The target is a DUF982 domain-containing protein.

Target sequence: MSKCIENDHLLMSKAVREWYRYYEVEWDDQASSFLCDAAIELYNEGCRSLEEMATVLIGTYVGLAATRVNAPSSNSVH

Starting binder sequence: NALRYVRREVRRELRKLKRIAEEDGDEQMVEFVEDLQESVEKAEGAEELIMTAWIFLTFILKRLPNRTARIKRMIRRIMRLLLRLLRRLRQ

Predicted structure:
């Protein structure tokens, strides 16, 4: 009945949560808003895998994570 | 415990949202609220519940643009409640 909608809401929510888990930053509404927009775009482009969506969010929003650790430092080692 | 308290607060507000959607005759919105209610009941942590609900409501606002002003106002009110609950959990 609402299985498709239920799946997309859960999928996107878990993917955003995985971003927070990966970078170990505190949840906040501004970062979540950016991540929600990205998750919606990925879903609309056809992404249906939690692992794939989370991986793209993590790889794309590295800069967002850096602003949340409140540490302006350069990465000198690769 | 904190999870029971948060779930009760959110459940109460989602019932209000569902009632408004029913009064507006917005069947699609009713279905979305029912999906969110299920997610709230399945959540295994208070912060998980809060952020899941906030993200879900954000998706509703962004993906369902033909909602009445009172639906949108109620959604935003719930989102503010969620942030207040989160702040209390972290104190």
């Amino acid at each position: 009945m609402s299985k498709c909608i239920e799946n997309d809401h859960l999928l996107m929510s878990k993917a955003v949560r995985e971003w927070y888990r990966y970078y170990e930053v505190e949840w906040d509404d501004q970062a979540s808003s950016f991540l929600c927009d990205a998750a919606i775009e990925l879903y609309n482009e056809g992404c249906r895998s939690l692992e794939e969506m989370a991986t793209v969010l993590i790889g794309t929003y590295v800069g967002l994570a850096a602003t949340r650790v409140n540490a302006p430092s350069s990465n000198s080692v690769h | 415990n904190a999870l029971r308290y948060v779930r009760r607060e959110v459940r109460r507000e989602l019932r209000k949202l569902k009632r408004i959607a029913e009064e507006d005759g917005d069947e699609q919105m009713v279905e979305f609220v029912e999906d969110l209610q299920e997610s709230v009941e399945k959540a295994e942590g208070a912060e998980e519940l809060i952020m899941t609900a906030w993200i879900f409501l954000t998706f509703i606002l962004k993906r369902l643009p033909n909602r009445t002003a009172r639906i949108k106002r109620m959604i935003r009110r719930i989102m503010r409640l969620l942030l207040r609950l989160l702040r209390r959990l972290r104190q």

All structures and binding outcomes here come from computation, not experiment.

## Variant 1

The binder's K62 touches target I40 and forms a salt bridge with D37, while its R90 pairs with target E26 and hydrogen-bonds to the W27 backbone. How would you rate K to S at position 62 with R to L at position 90?

Result: Very harmful to predicted binding, so the start remains the incumbent. No reliable bound arrangement emerges, plausibly because both salt bridges are removed.

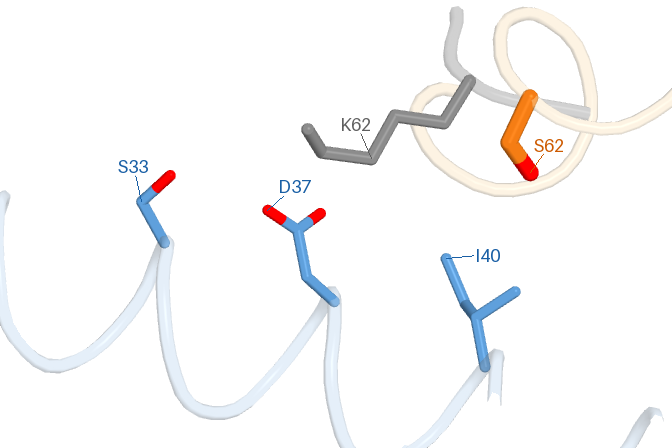
K to S at position 62, with the old side chain gray, the new one orange, and target S33, D37 and I40 blue. In every panel, a dashed line is a polar contact in that particular model; the text goes by what most predictions agree on, which may be fewer bonds.

## Variant 2

Binder T52 grazes target R17, and binder L64 makes no lasting contact. What is the net effect of T to F at position 52 with L to Y at position 64?

Result: A large predicted gain, making this the incumbent. F52 lies against target S13, K14 and R17, and Y64 hydrogen-bonds to target D8. Either ring may help by covering unused surface.

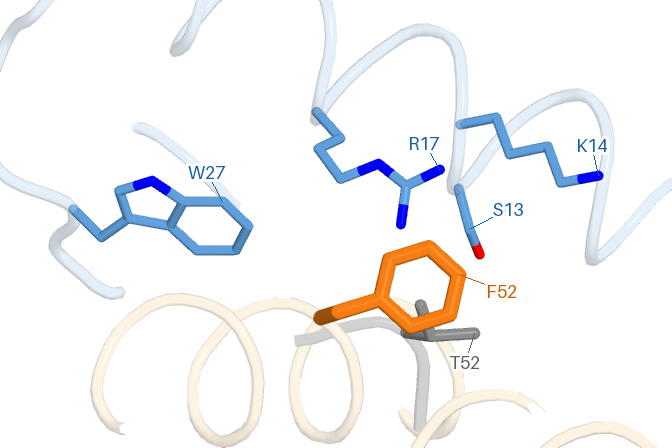
T to F at position 52, with target S13, K14, R17 and W27.

## Variant 3

Binder E47 has no stable partner, whereas F59 touches target M12, S13, V16, C36, A39 and I40. Would binding suffer from E to V at position 47 with F to M at position 59?

Result: No, it is predicted to hold steady, and the incumbent stays. V47 remains unengaged. M59 meets target H9, M12, C36 and I40, apparently an adequate hydrophobic substitute.

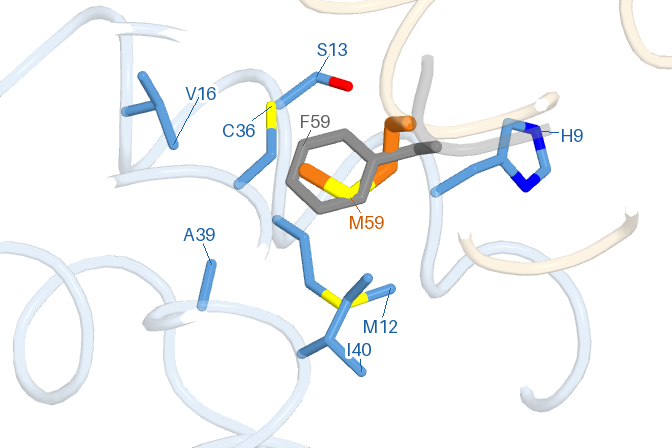
F to M at position 59, with target H9, M12, C36 and I40.

## Variant 4

Binder S39 brushes target L10. Binder R63 pairs with target D8, hydrogen-bonds to N44 and touches M12, I40 and Y43. Is S to E at position 39 with R to F at position 63 favourable or unfavourable?

Result: Favourable in the prediction, and both changes carry forward. E39 forms a salt bridge with target K14, while F63 keeps the M12, I40 and Y43 contacts. The new charge pair, a ring suited to that nonpolar patch, or both may outweigh the lost polar bonds.

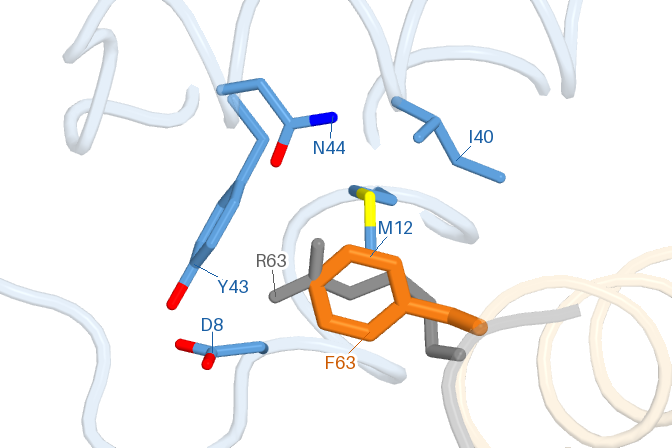
R to F at position 63, with target D8, M12, I40, Y43 and N44.

## Variant 5

Binder M51 rests on target Y20 and W27, and binder F56 on H9 and L10. What happens with M to V at position 51 and F to Y at position 56?

Result: Predicted binding deteriorates sharply, and the incumbent stays. V51 loses target Y20, while Y56 adds a hydrogen bond to target H9 and binder D35 loses its own. Either valine's short reach or the added hydroxyl could be responsible.

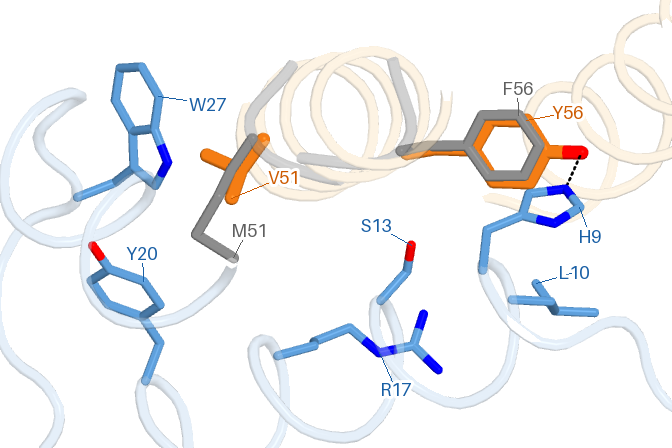
M to V at position 51 and F to Y at position 56, with target H9, L10, Y20 and W27.

## Variant 6

Binder T58 sits against target C36. Could T to S at position 58 boost affinity?

Result: No, predicted binding falls, and threonine stays. Serine hardly reaches C36, suggesting that threonine's methyl group supplies useful packing.

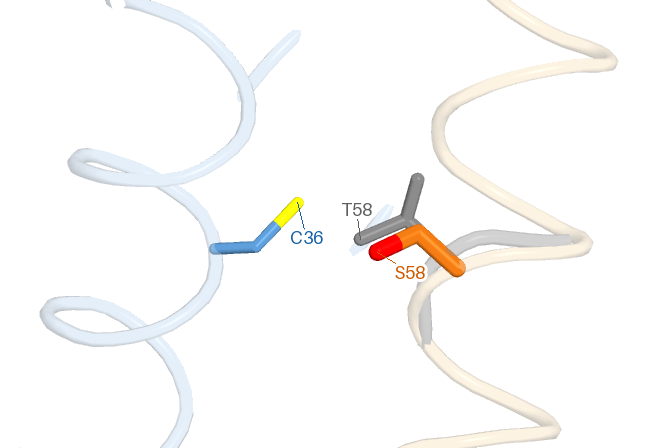
T to S at position 58, with target C36.

## Variant 7

F59, in the binder's third helix, contacts a largely hydrophobic patch including target M12, V16, C36, A39 and I40. How would you rate F to I at position 59?

Result: Beneficial to predicted binding, giving a new incumbent. I59 touches target H9, M12, C36 and I40. Methionine reaches the same residues without a gain, so isoleucine's compact, branched shape may be what helps.

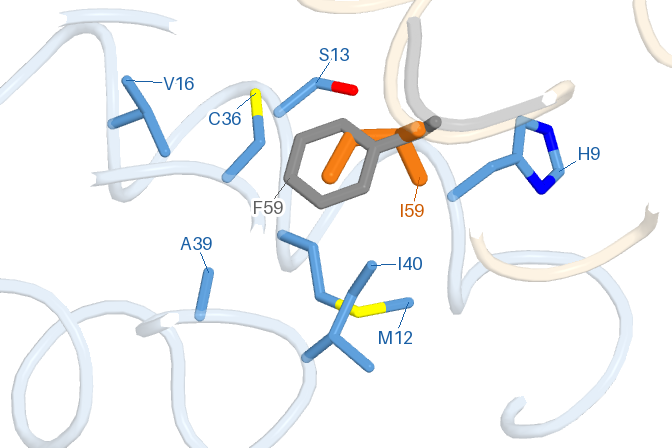
F to I at position 59, with target H9, M12, C36 and I40.

## Variant 8

Binder E47 lacks a steady contact, and its loop residue Y64 now only skims target D8 and H9. What is the net effect of E to W at position 47 with Y to N at position 64?

Result: A large predicted loss, so neither is kept. W47 finds no partner, and N64 hydrogen-bonds to target H9. These contacts do not explain the drop.

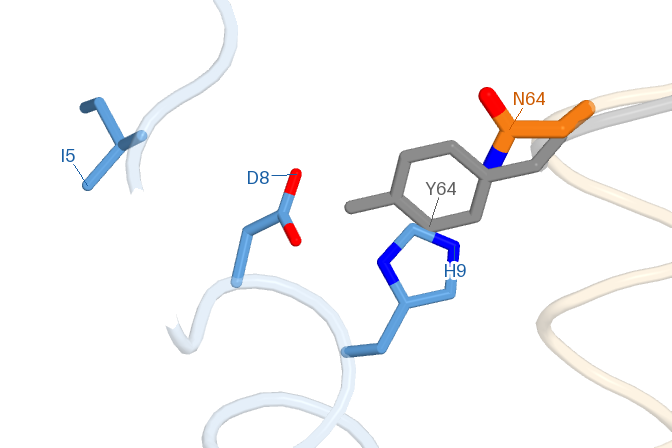
Y to N at position 64, with target I5, D8 and H9.

## Variant 9

Binder I55 nestles among target S13, V16, S32 and C36. Would binding suffer from I to R at position 55?

Result: Yes, predicted binding suffers greatly, and isoleucine stays. The complex cannot be modelled with confidence, probably because this snug, uncharged site cannot house a long, charged side chain.

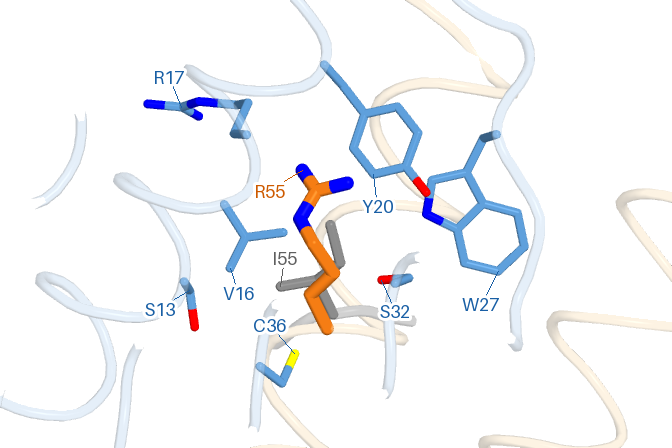
I to R at position 55, with target S13, V16, S32 and C36.

## Variant 10

Binder W54 covers target W27, D29, S32 and S33, and binder F63 covers M12, I40 and Y43. Is W to N at position 54 with F to W at position 63 favourable or unfavourable?

Result: Strongly unfavourable as modelled, so the incumbent stands. W63 keeps its patch and hydrogen-bonds to target D8, but N54 retains only target W27. Lost ring packing at 54 is the likelier cause, though it is not isolated.

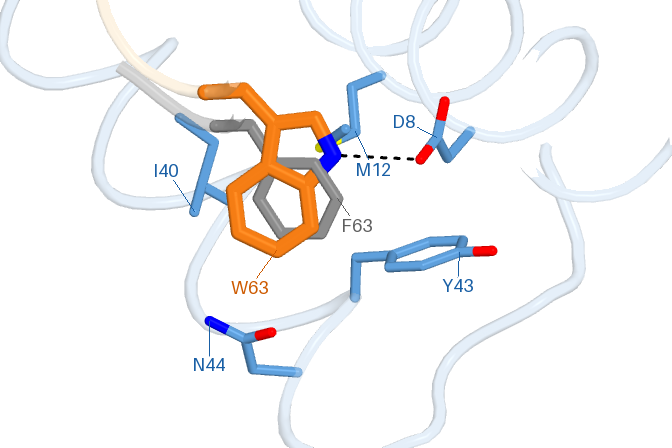
F to W at position 63, with target D8, M12, I40, Y43 and N44.

## Variant 11

In the binder's second helix, Q28 makes no stable contact and F32 touches target H9. What happens with Q to E at position 28 and F to I at position 32?

Result: Predicted binding stays level, and neither is adopted. E28 remains unengaged and I32 still meets H9, suggesting this contact needs no ring.

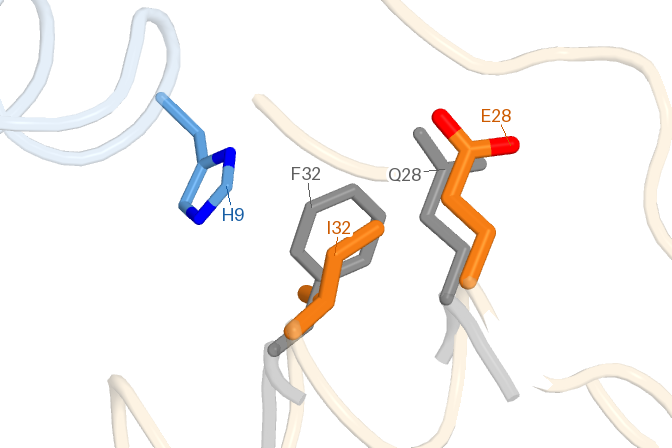
Q to E at position 28 and F to I at position 32, with target H9.

## Variant 12

Binder F32 touches target H9, while binder E48 lies along target R17 and pairs with R21. Could F to H at position 32 with E to Y at position 48 boost affinity?

Result: No, predicted binding weakens, and the incumbent stays. H32 hydrogen-bonds to target H9, but Y48 holds neither arginine. The missing salt bridge is a plausible cause.

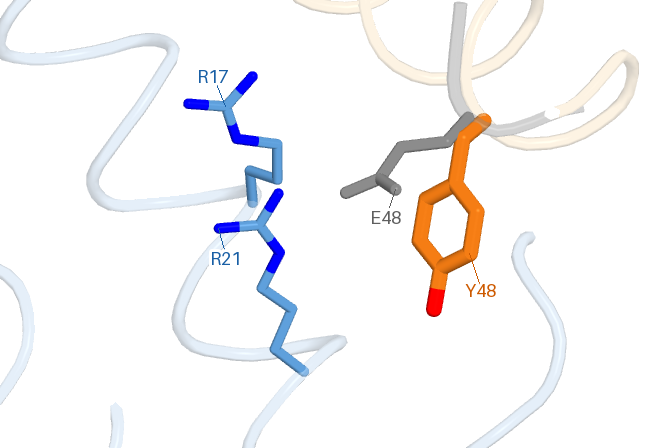
E to Y at position 48, with target R17 and R21.

## Variant 13

Binder D35 hydrogen-bonds to target H9 and touches L10, while binder L83 meets target W27 and D29. How would you rate D to N at position 35 with L to Y at position 83?

Result: Neutral for predicted binding, leaving the incumbent in place. Both replacements keep the same partners, which may explain the tolerance.

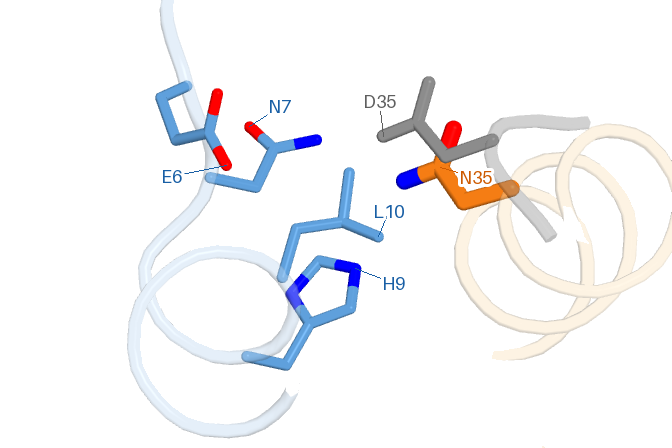
D to N at position 35, with target E6, N7, H9 and L10.

## Variant 14

Binder F32 contacts target H9, and binder W54 spans target W27, D29, S32 and S33. What is the net effect of F to I at position 32 with W to Y at position 54?

Result: No net effect is predicted, and the incumbent stays. I32 grazes H9, while Y54 keeps W27 and D29. A smaller aromatic ring apparently suffices.

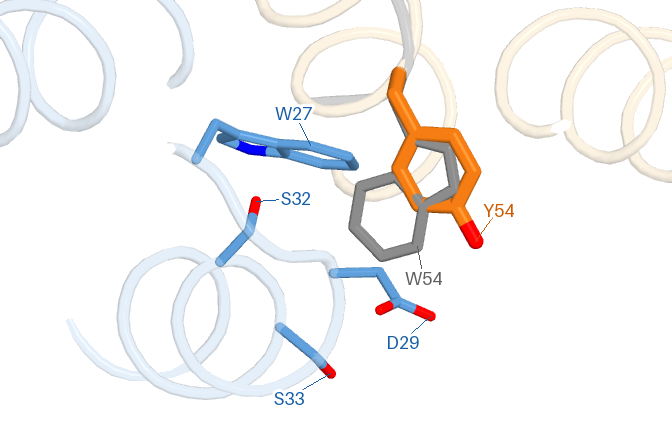
W to Y at position 54, with target W27, D29, S32 and S33.

## Variant 15

L86, in the binder's fourth helix, leans on target W27. Would binding suffer from L to D at position 86?

Result: No, it is expected to hold steady, though the change is not kept. D86 still touches W27, perhaps at a rim where its charge stays hydrated.

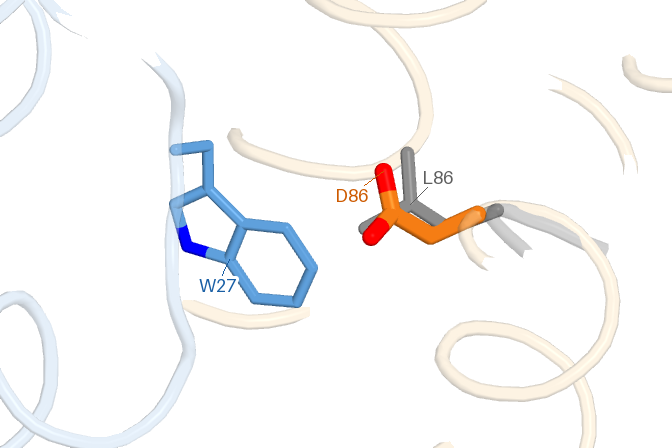
L to D at position 86, with target W27.

## Variant 16

Binder W54 contacts target W27, D29, S32 and S33, while binder K62 pairs with target D37 and touches I40. Is W to V at position 54 with K to T at position 62 favourable or unfavourable?

Result: Strongly unfavourable in the prediction, so the incumbent stands. V54 keeps only W27 and T62 only I40. The lost ring, the lost salt bridge or both probably account for this.

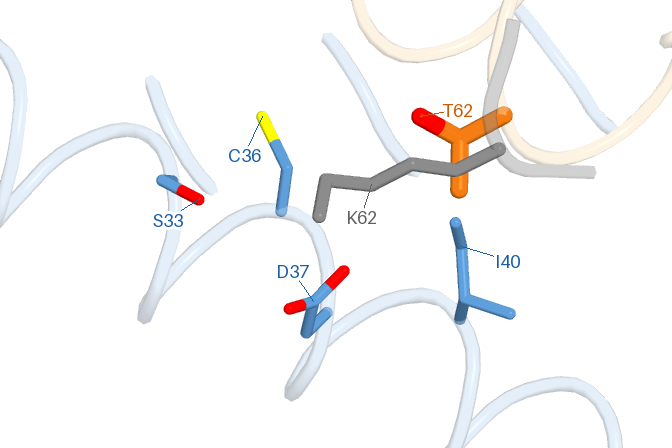
K to T at position 62, with target S33, C36, D37 and I40.

## What the predictions favour

The best design is variant 7, predicted to bind far better than the start. Its changes give it E39, F52, I59, F63 and Y64.

Final sequence: NALRYVRREVRRELRKLKRIAEEDGDEQMVEFVEDLQEEVEKAEGAEELIMFAWIFLTIILKFYPNRTARIKRMIRRIMRLLLRLLRRLRQ

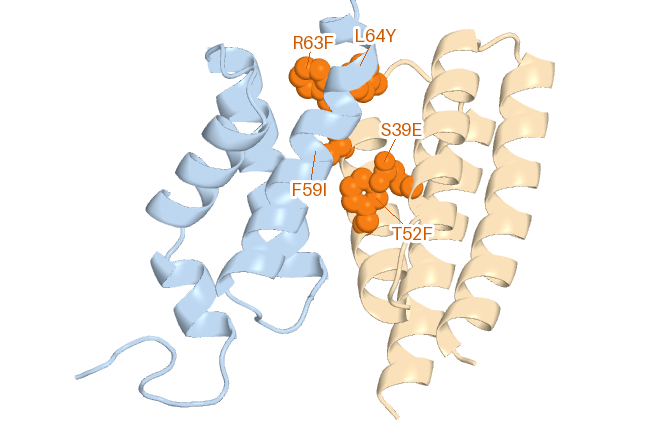
The final complex, with the target pale blue, the binder pale orange and side chains that differ from the start as orange spheres.

The binder's third helix carries most of the interface. The predictions favour an aromatic ring at 54, and isoleucines at 55 and 59 with threonine at 58 around target C36. Phenylalanines at 52 and 63 extend the packing, and M51, F56 and Y64 seem worth keeping, although none of these five is tested alone.

Around this core, the predictions favour complementary charges: binder E39 and E48 facing target K14, R17 and R21, and binder K62 facing target D37. Binder positions 32, 35, 83 and 86 tolerate some substitution. The computed outcomes argue against a long, charged side chain at 55, against trimming 58 and, less certainly, against small residues at 54 or removing the salt bridges at 48 and 62.